# Side-chain requirements of a minibinder against a DUF7674 protein

The surface covered by the binder is a run of helices and loops on a DUF7674 domain-containing protein from Rhodobacterales, mixing aromatic, acidic and basic side chains. A 75-residue minibinder lays two helices across it. All structures and changes in binding described here are computed, and none is confirmed by measurement.

Target sequence: MELSEEISQCLGAFPEIEEFYSREEFLAATSFGNYVFFEDYFTEFVEEYGKSEYFFQRVGMFIETMATSKNVDTRNLAEIGVLEGLVNRRVDGVAAFLGQHSNKLLMNAFQRTKFDKEVWLRFQR

Starting binder: SLKEILKKALKKVFKRLEKKIENYEAYIEELADDDDDDDDDDEVEEKIEEEVEKPASFVKETEENALRVLAELLQ

Here is the predicted structure of the unmutated complex.
Amino acid sequence: MELSEEISQCLGAFPEIEEFYSREEFLAATSFGNYVFFEDYFTEFVEEYGKSEYFFQRVGMFIETMATSKNVDTRNLAEIGVLEGLVNRRVDGVAAFLGQHSNKLLMNAFQRTKFDKEVWLRFQR
Amino acid sequence: SLKEILKKALKKVFKRLEKKIENYEAYIEELADDDDDDDDDDEVEEKIEEEVEKPASFVKETEENALRVLAELLQ
């Protein structure tokens, strides 16, 4: 099984993912490429595991790393995968910890998800 | 079991793919309908082209992997 650079970096930043999923669920999570991993599995992990501001700060920092990537595919993965997934799941605890570039991508994601963005927008740092 | 988990994931993946495509098509239609006098035609056309192209990678990647997993399950 070959993991993408983006998935590998995510697992390095969040080793808890491998304990959160069973071995079989983890194989499924990594069988459909980057977009499925991030939108369906990483955001599920964040939704279920996220209990603290420190954890959400880690998530916000990771998203900003993707959002500032020189690779347009990585930036799209942050927008279309991670941020759309978090919005659809209403994981608004991360909102206060999103960086400047992540917030720009989030505005695009709101337009496609029709989510109430007022809750998210008051978190500015 | 792995086979059952992959079947469940595959159904979810195809449903997600369909929903994303529908959402993007609806959004692109909104951009075309809201093309009024406030924006330059060139600027609006560039936005529409960007939004059409943006999901292409996720659609291609997701369909290719879903079909591969489906083929494995049909073995």
């Amino acid at each position: 099984m070959e993991l993408s650079e983006e998935i590998s970096q995510c697992l390095g930043a969040f080793p808890e993912i491998e304990e959160f999923y069973s071995r079989e669920e983890f194989l499924a999570a990594t069988s459909f490429g980057n977009y499925v991993f991030f939108e369906d599995y990483f955001t599920e992990f964040v939704e279920e595991y996220g209990k603290s501001e420190y954890f959400f700060q880690r998530v916000g920092m990771f998203i900003e790393t993707m959002a500032t990537s020189k690779n347009v595919d990585t930036r799209n993965l942050a927008e279309i995968g991670v941020l759309e997934g978090l919005v659809n799941r209403r994981v608004d605890g991360v909102a206060a910890f999103l960086g400047q570039h992540s917030n720009k991508l989030l505005m695009n994601a709101f337009q496609r998800t029709k989510f109430d963005k007022e809750v998210w927008l008051r978190f500015q740092r | 079991s792995l086979k059952e988990i992959l079947k469940k994931a595959l159904k979810k993946v195809f449903k997600r793919l369909e929903k994303k495509i529908e959402n993007y098509e609806a959004y692109i239609e909104e951009l075309a309908d809201d093309d009024d006098d406030d924006d330059d035609d060139d600027e609006v056309e560039e936005k529409i082209e960007e939004e059409v192209e943006k999901p292409a990678s996720f659609v291609k990647e997701t369909e290719e992997n879903a079909l591969r997993v489906l083929a494995e399950l049909l073995q």

Each round mutates the template, meaning the best binder so far, and is judged against it.

## 1. N23T

Given N23T, the binder is predicted to bind the target better. N23, on the first helix, only grazes target R112, whereas threonine rests against both R112 and T113. Its methyl-bearing branch plausibly fits there more closely than an amide. The variant becomes the template.

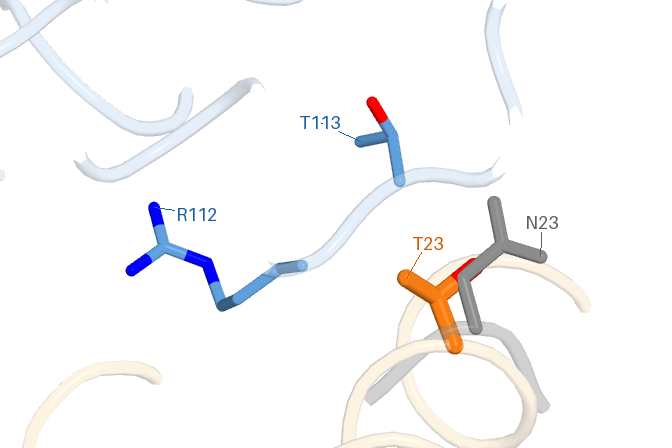
N23T beside target R112 and T113, with the old side chain gray, the new one orange and target residues blue. Each close-up shows one of several predicted models, with close polar atoms joined by dashes; only those that persist from model to model count as bonds in the text.

## 2. R16I, F58Y and E61D

Checked in silico, R16I, F58Y and E61D together look like a large downgrade. Isoleucine at 16 touches target D40 but forfeits arginine's salt bridges to E39 and D40. On the second helix, Y58 gains a hydrogen bond to target E39, while D61 loses one to the backbone of target Y35. The lost charge pairing is a plausible cause, though this round cannot separate the mutations.

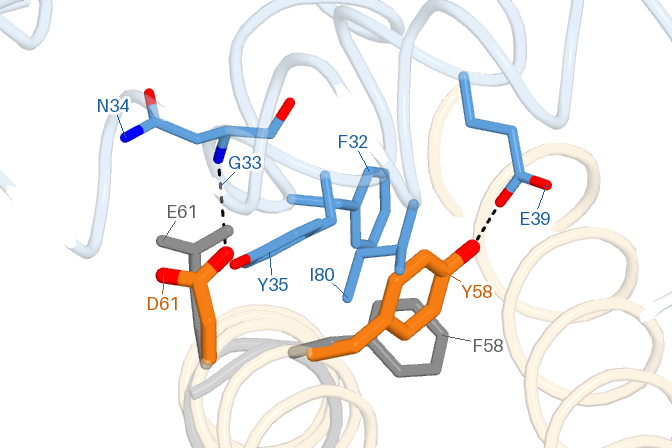
E61D and F58Y with target F32, G33, N34, Y35, E39 and I80.

## 3. F58Y

With F58Y alone installed, the binder is predicted to prove about equivalent. The ring stays against target Y35, reaches I80 and donates a hydrogen bond to E39. That bond may merely repay the cost of taking the hydroxyl out of water. The template keeps F58.

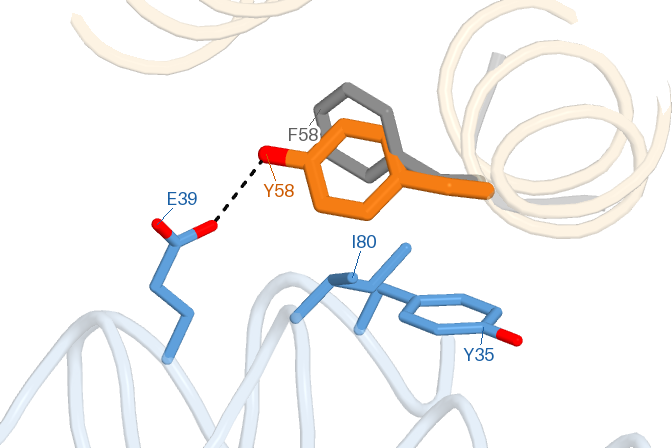
F58Y with target Y35, E39 and I80.

## 4. E61D

The E61D variant looks like a worse binder than the template in the model. Both acids hydrogen-bond to the backbone of target N34 and Y35, and the shorter one trades packing against N34 for Y35. These similar contacts do not explain the decline.

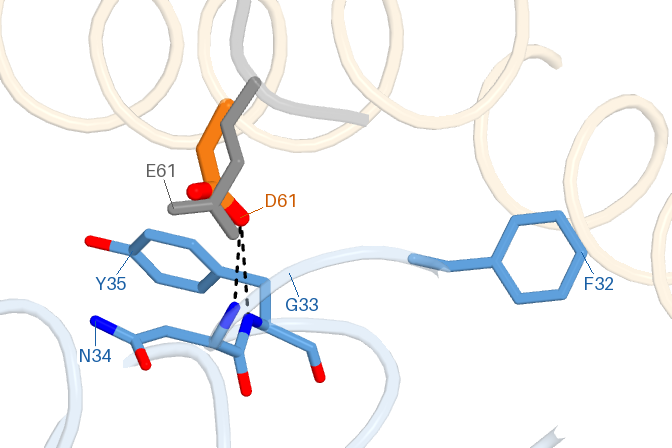
E61D with target F32, G33, N34 and Y35.

## 5. Y24V

Y24V is predicted to weaken binding. The binder's tyrosine lies against target R112 and hydrogen-bonds to it, while valine makes no lasting contact. A broad ring, a good partner for arginine's flat charged group, appears necessary to span this gap.

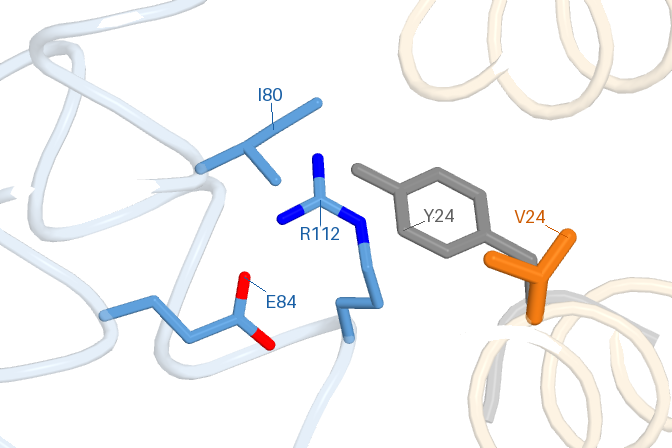
Y24V with target I80, E84 and R112.

## 6. I5F

If the binder carries I5F, it is predicted to bind less well. Near the start of the first helix, phenylalanine keeps isoleucine's contacts with target E24 and E25 and adds A28, but binder L2 loses E24. The ring may be too bulky for this acidic edge.

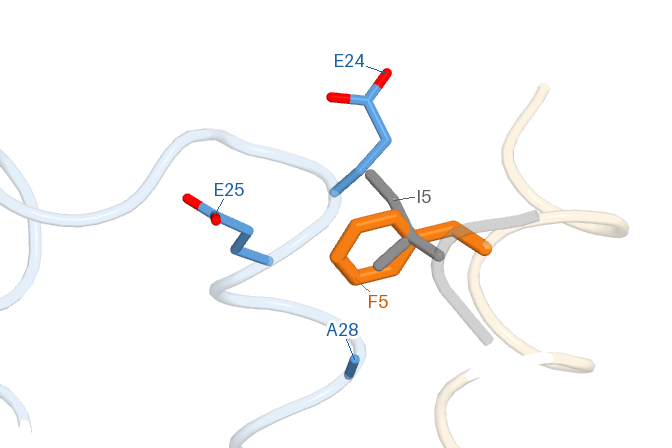
I5F with target E24, E25 and A28.

## 7. K3R, L6K and T62V

In silico, K3R, L6K and T62V amount to a downgrade. Position 3 has no steady target contact with either side chain. L6 rests on target A28, which lysine only skims, while V62 settles against target V36. Replacing a nonpolar contact with a charge could be costly, but no mutation is isolated.

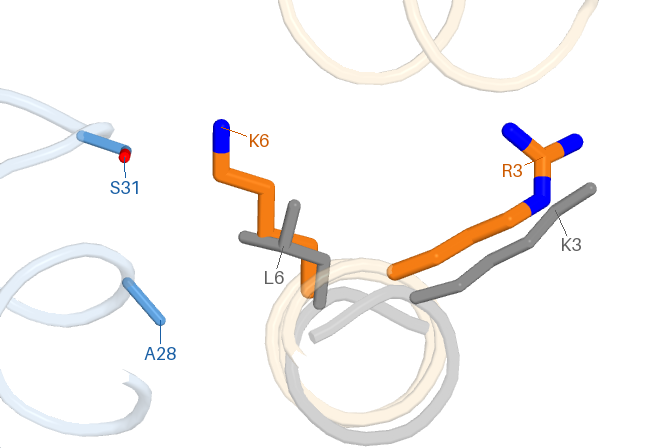
L6K and K3R with target A28 and S31.

## 8. L10F

With L10F installed, the binder is expected to prove far inferior. Leucine and phenylalanine both meet target F32, so the contacts offer little explanation. The larger, more rigid ring may disturb how the helices sit around that residue.

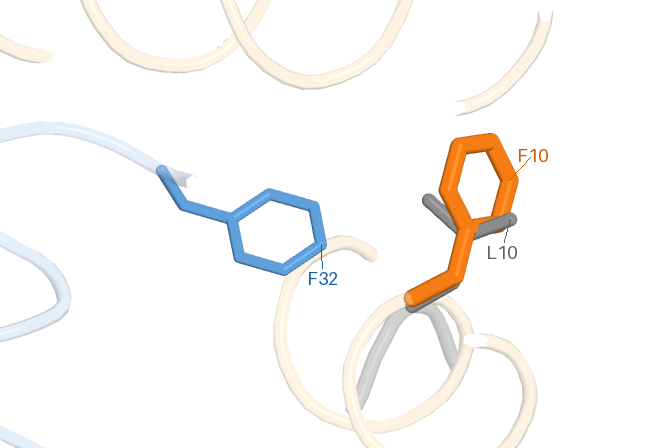
L10F with target F32.

## 9. A9K, Y24W and E61D

The variant carrying A9K, Y24W and E61D looks like a better binder than the template by prediction. A9 touches only target F32; lysine keeps that contact, reaches Y41 and forms a salt bridge with D40. W24 gives up tyrosine's hydrogen bond to target R112 but spreads across both R112 and I80. D61 retains the backbone bonds to target N34 and Y35.

Since E61D alone was unfavorable, the gain probably comes from K9, W24 or the combination. All three mutations enter the template.

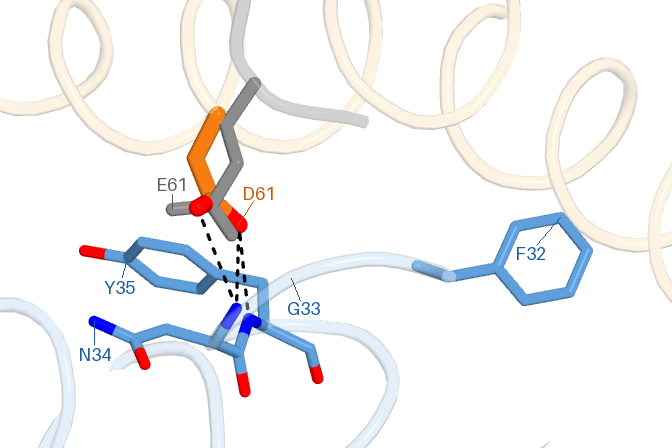
E61D with target F32, G33, N34 and Y35.

## 10. K3E, L6K and T62V

K3E, L6K and T62V together have no appreciable effect on predicted binding. Position 3 remains uninvolved, K6 keeps target F32 but loses A28, and V62 meets target Y35. Both position 3 and the template differ from round 7, so the milder outcome cannot be assigned to either. The template stands.

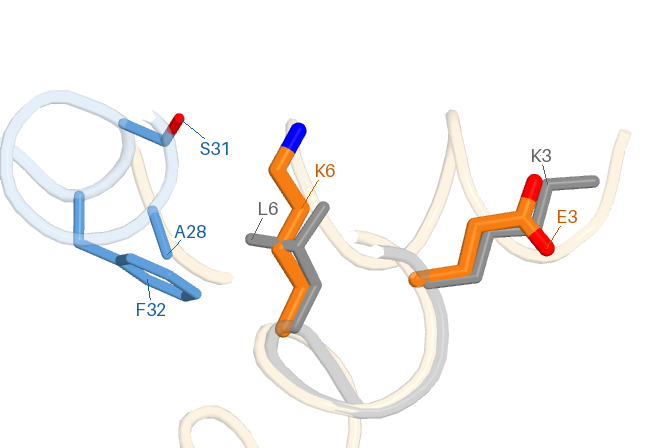
L6K and K3E with target A28, S31 and F32.

## 11. I5A

Given I5A, the binder is expected to bind about as well as before. Alanine abandons target E24 and E25 and only brushes A28, while the backbone of binder S1 picks up a hydrogen bond to E24. Read with I5F, this suggests that position 5 tolerates trimming better than added bulk. I5 is retained.

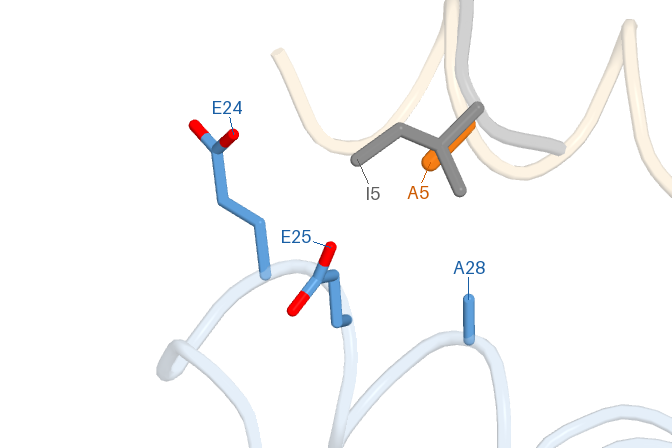
I5A with target E24, E25 and A28.

## 12. W24R, F58Y and R68K

Evaluated computationally, W24R, F58Y and R68K look like a severe downgrade. R24 loses tryptophan's hold on target I80 and R112, whose positive charge may repel it. K68, late in the second helix, loses arginine's contact with target M1 and its hydrogen bond to the S31 backbone. Y58 stays against target Y35. F58Y was neutral earlier, so suspicion falls on the other two.

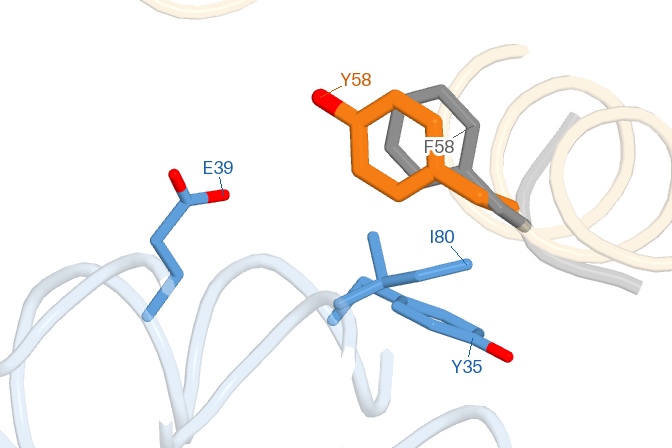
F58Y with target Y35, E39 and I80.

## 13. L2A, W24Y and R68N

With L2A, W24Y and R68N installed, the binder is predicted to prove inferior. Alanine at 2 nearly loses leucine's contact with target L27. Y24 still covers target I80 and R112 and regains the hydrogen bond to R112, but N68 reaches neither target M1 nor S31. The contacts point toward positions 2 and 68 without distinguishing them.

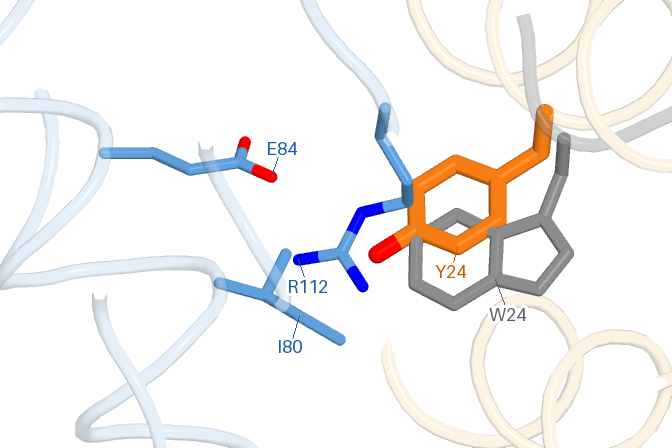
W24Y with target I80, E84 and R112.

## 14. K9Y, R16Y and R68A

The K9Y, R16Y and R68A variant looks like a much worse binder in the calculation. It cannot be placed reliably on the target, so its contacts are unknown. The mutations remove the charges that pair with target E39 and D40, along with the side chain bonded to target S31, and any of these losses could contribute.

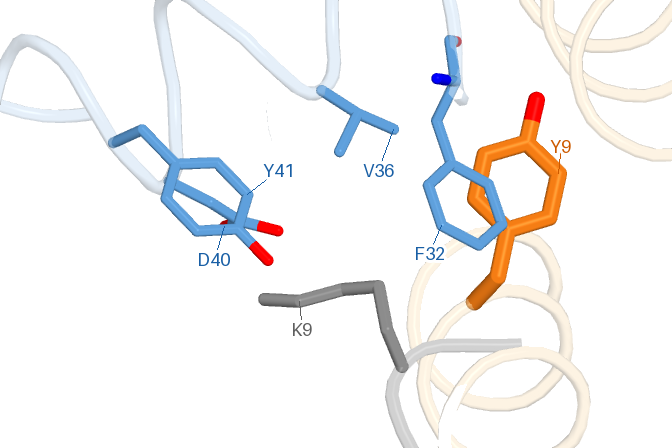
K9Y with target F32, V36, D40 and Y41, the variant overlaid on the earlier design's pose.

## 15. R16M, S57A and R68Q

R16M, S57A and R68Q together weaken predicted binding. M16 lies along target V36 and E39 but cannot form arginine's salt bridges. A57 loses serine's hydrogen bond to target Y35 and its contact with D73, and Q68 no longer holds target M1 or S31. Each mutation removes a polar interaction, and their shares are unresolved.

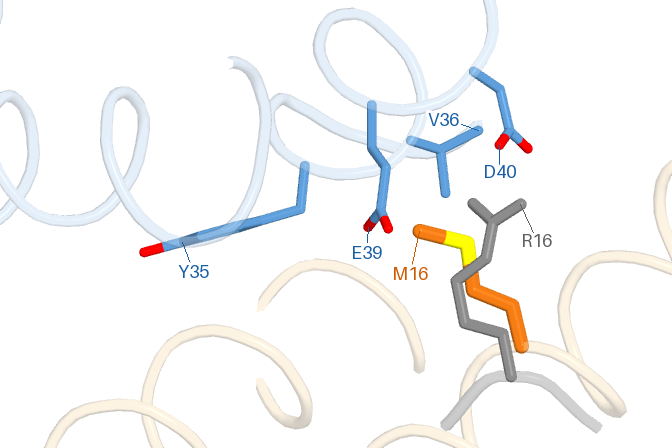
R16M with target Y35, V36, E39 and D40.

## 16. R16Y

If the binder receives R16Y alone, it is predicted to bind far worse. No dependable placement emerges, so this mutation suffices to reproduce the kind of loss seen in round 14. Together with the isoleucine and methionine variants, it suggests that target E39 and D40 call for a positive partner here.

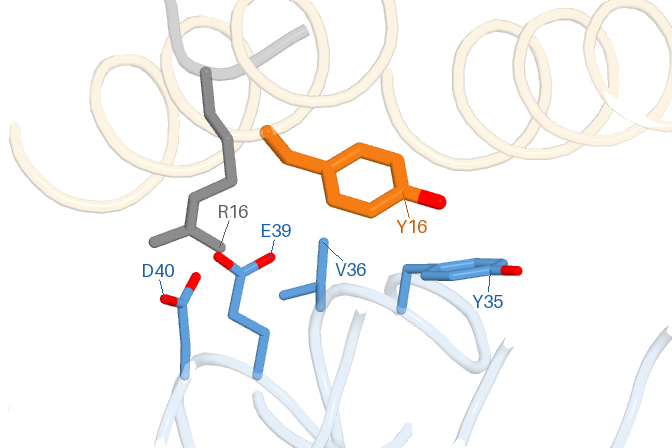
R16Y with target Y35, V36, E39 and D40.

## 17. E30P

Checked in silico, E30P looks like a downgrade. E30, toward the end of the first helix, forms a salt bridge with target K114, whereas proline makes no steady contact. Proline also lacks the backbone NH that sustains a helix, so lost charge and distortion may both matter.

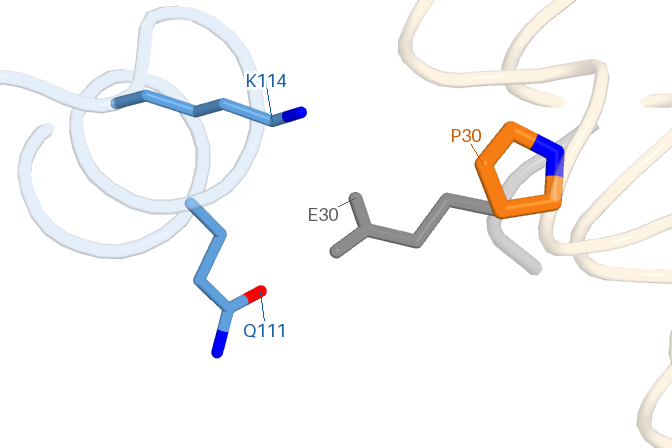
E30P with target Q111 and K114.

## 18. R68I

With R68I installed, the binder is expected to prove far inferior, and its position on the target becomes uncertain. Isoleucine's side chain cannot replace arginine's hydrogen bond to the backbone of target S31. Every variant lacking R68 fares worse, even one with lysine, suggesting that arginine's reach and bonding geometry matter beyond its charge.

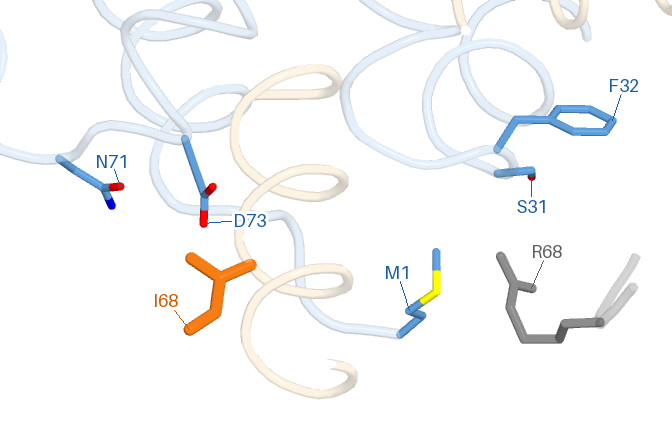
R68I with target M1, S31, F32, N71 and D73, the variant overlaid on the earlier design's pose.

## What the target asks of a binder

The best design is the template from round 9, carrying A9K, N23T, Y24W and E61D. It is predicted to bind better than the starting design, with a confidently modelled interface.

Final binder: SLKEILKKKLKKVFKRLEKKIETWEAYIEELADDDDDDDDDDEVEEKIEEEVEKPASFVKDTEENALRVLAELLQ

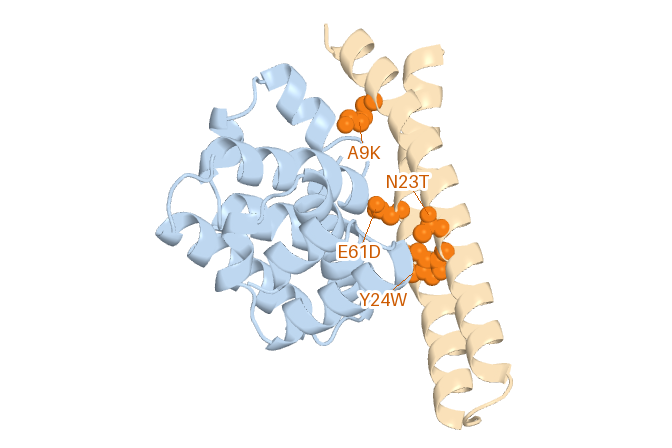
The final complex, with the target pale blue, the binder pale orange and side chains that differ from the start as orange spheres.

The predictions favor a nonpolar cluster around target F32, supplied by binder L6, L10, V13 and V69, beside positive side chains facing the acidic patch. R16 pairs with target E39 and D40, supported by K9 and the untested K20. They also favor R68 at the backbone of target S31, threonine at 23 and a large aromatic at 24 against target R112, and glutamate at 30 opposite target K114. Target Y35 accepts either phenylalanine or tyrosine at binder position 58, and its backbone is met by an acid at 61, although aspartate helps, if at all, only in combination.

The changes to avoid, by the same predictions, are replacing R16 or R68, putting phenylalanine at 5 or 10, shrinking the ring at 24 to valine, and placing proline at 30.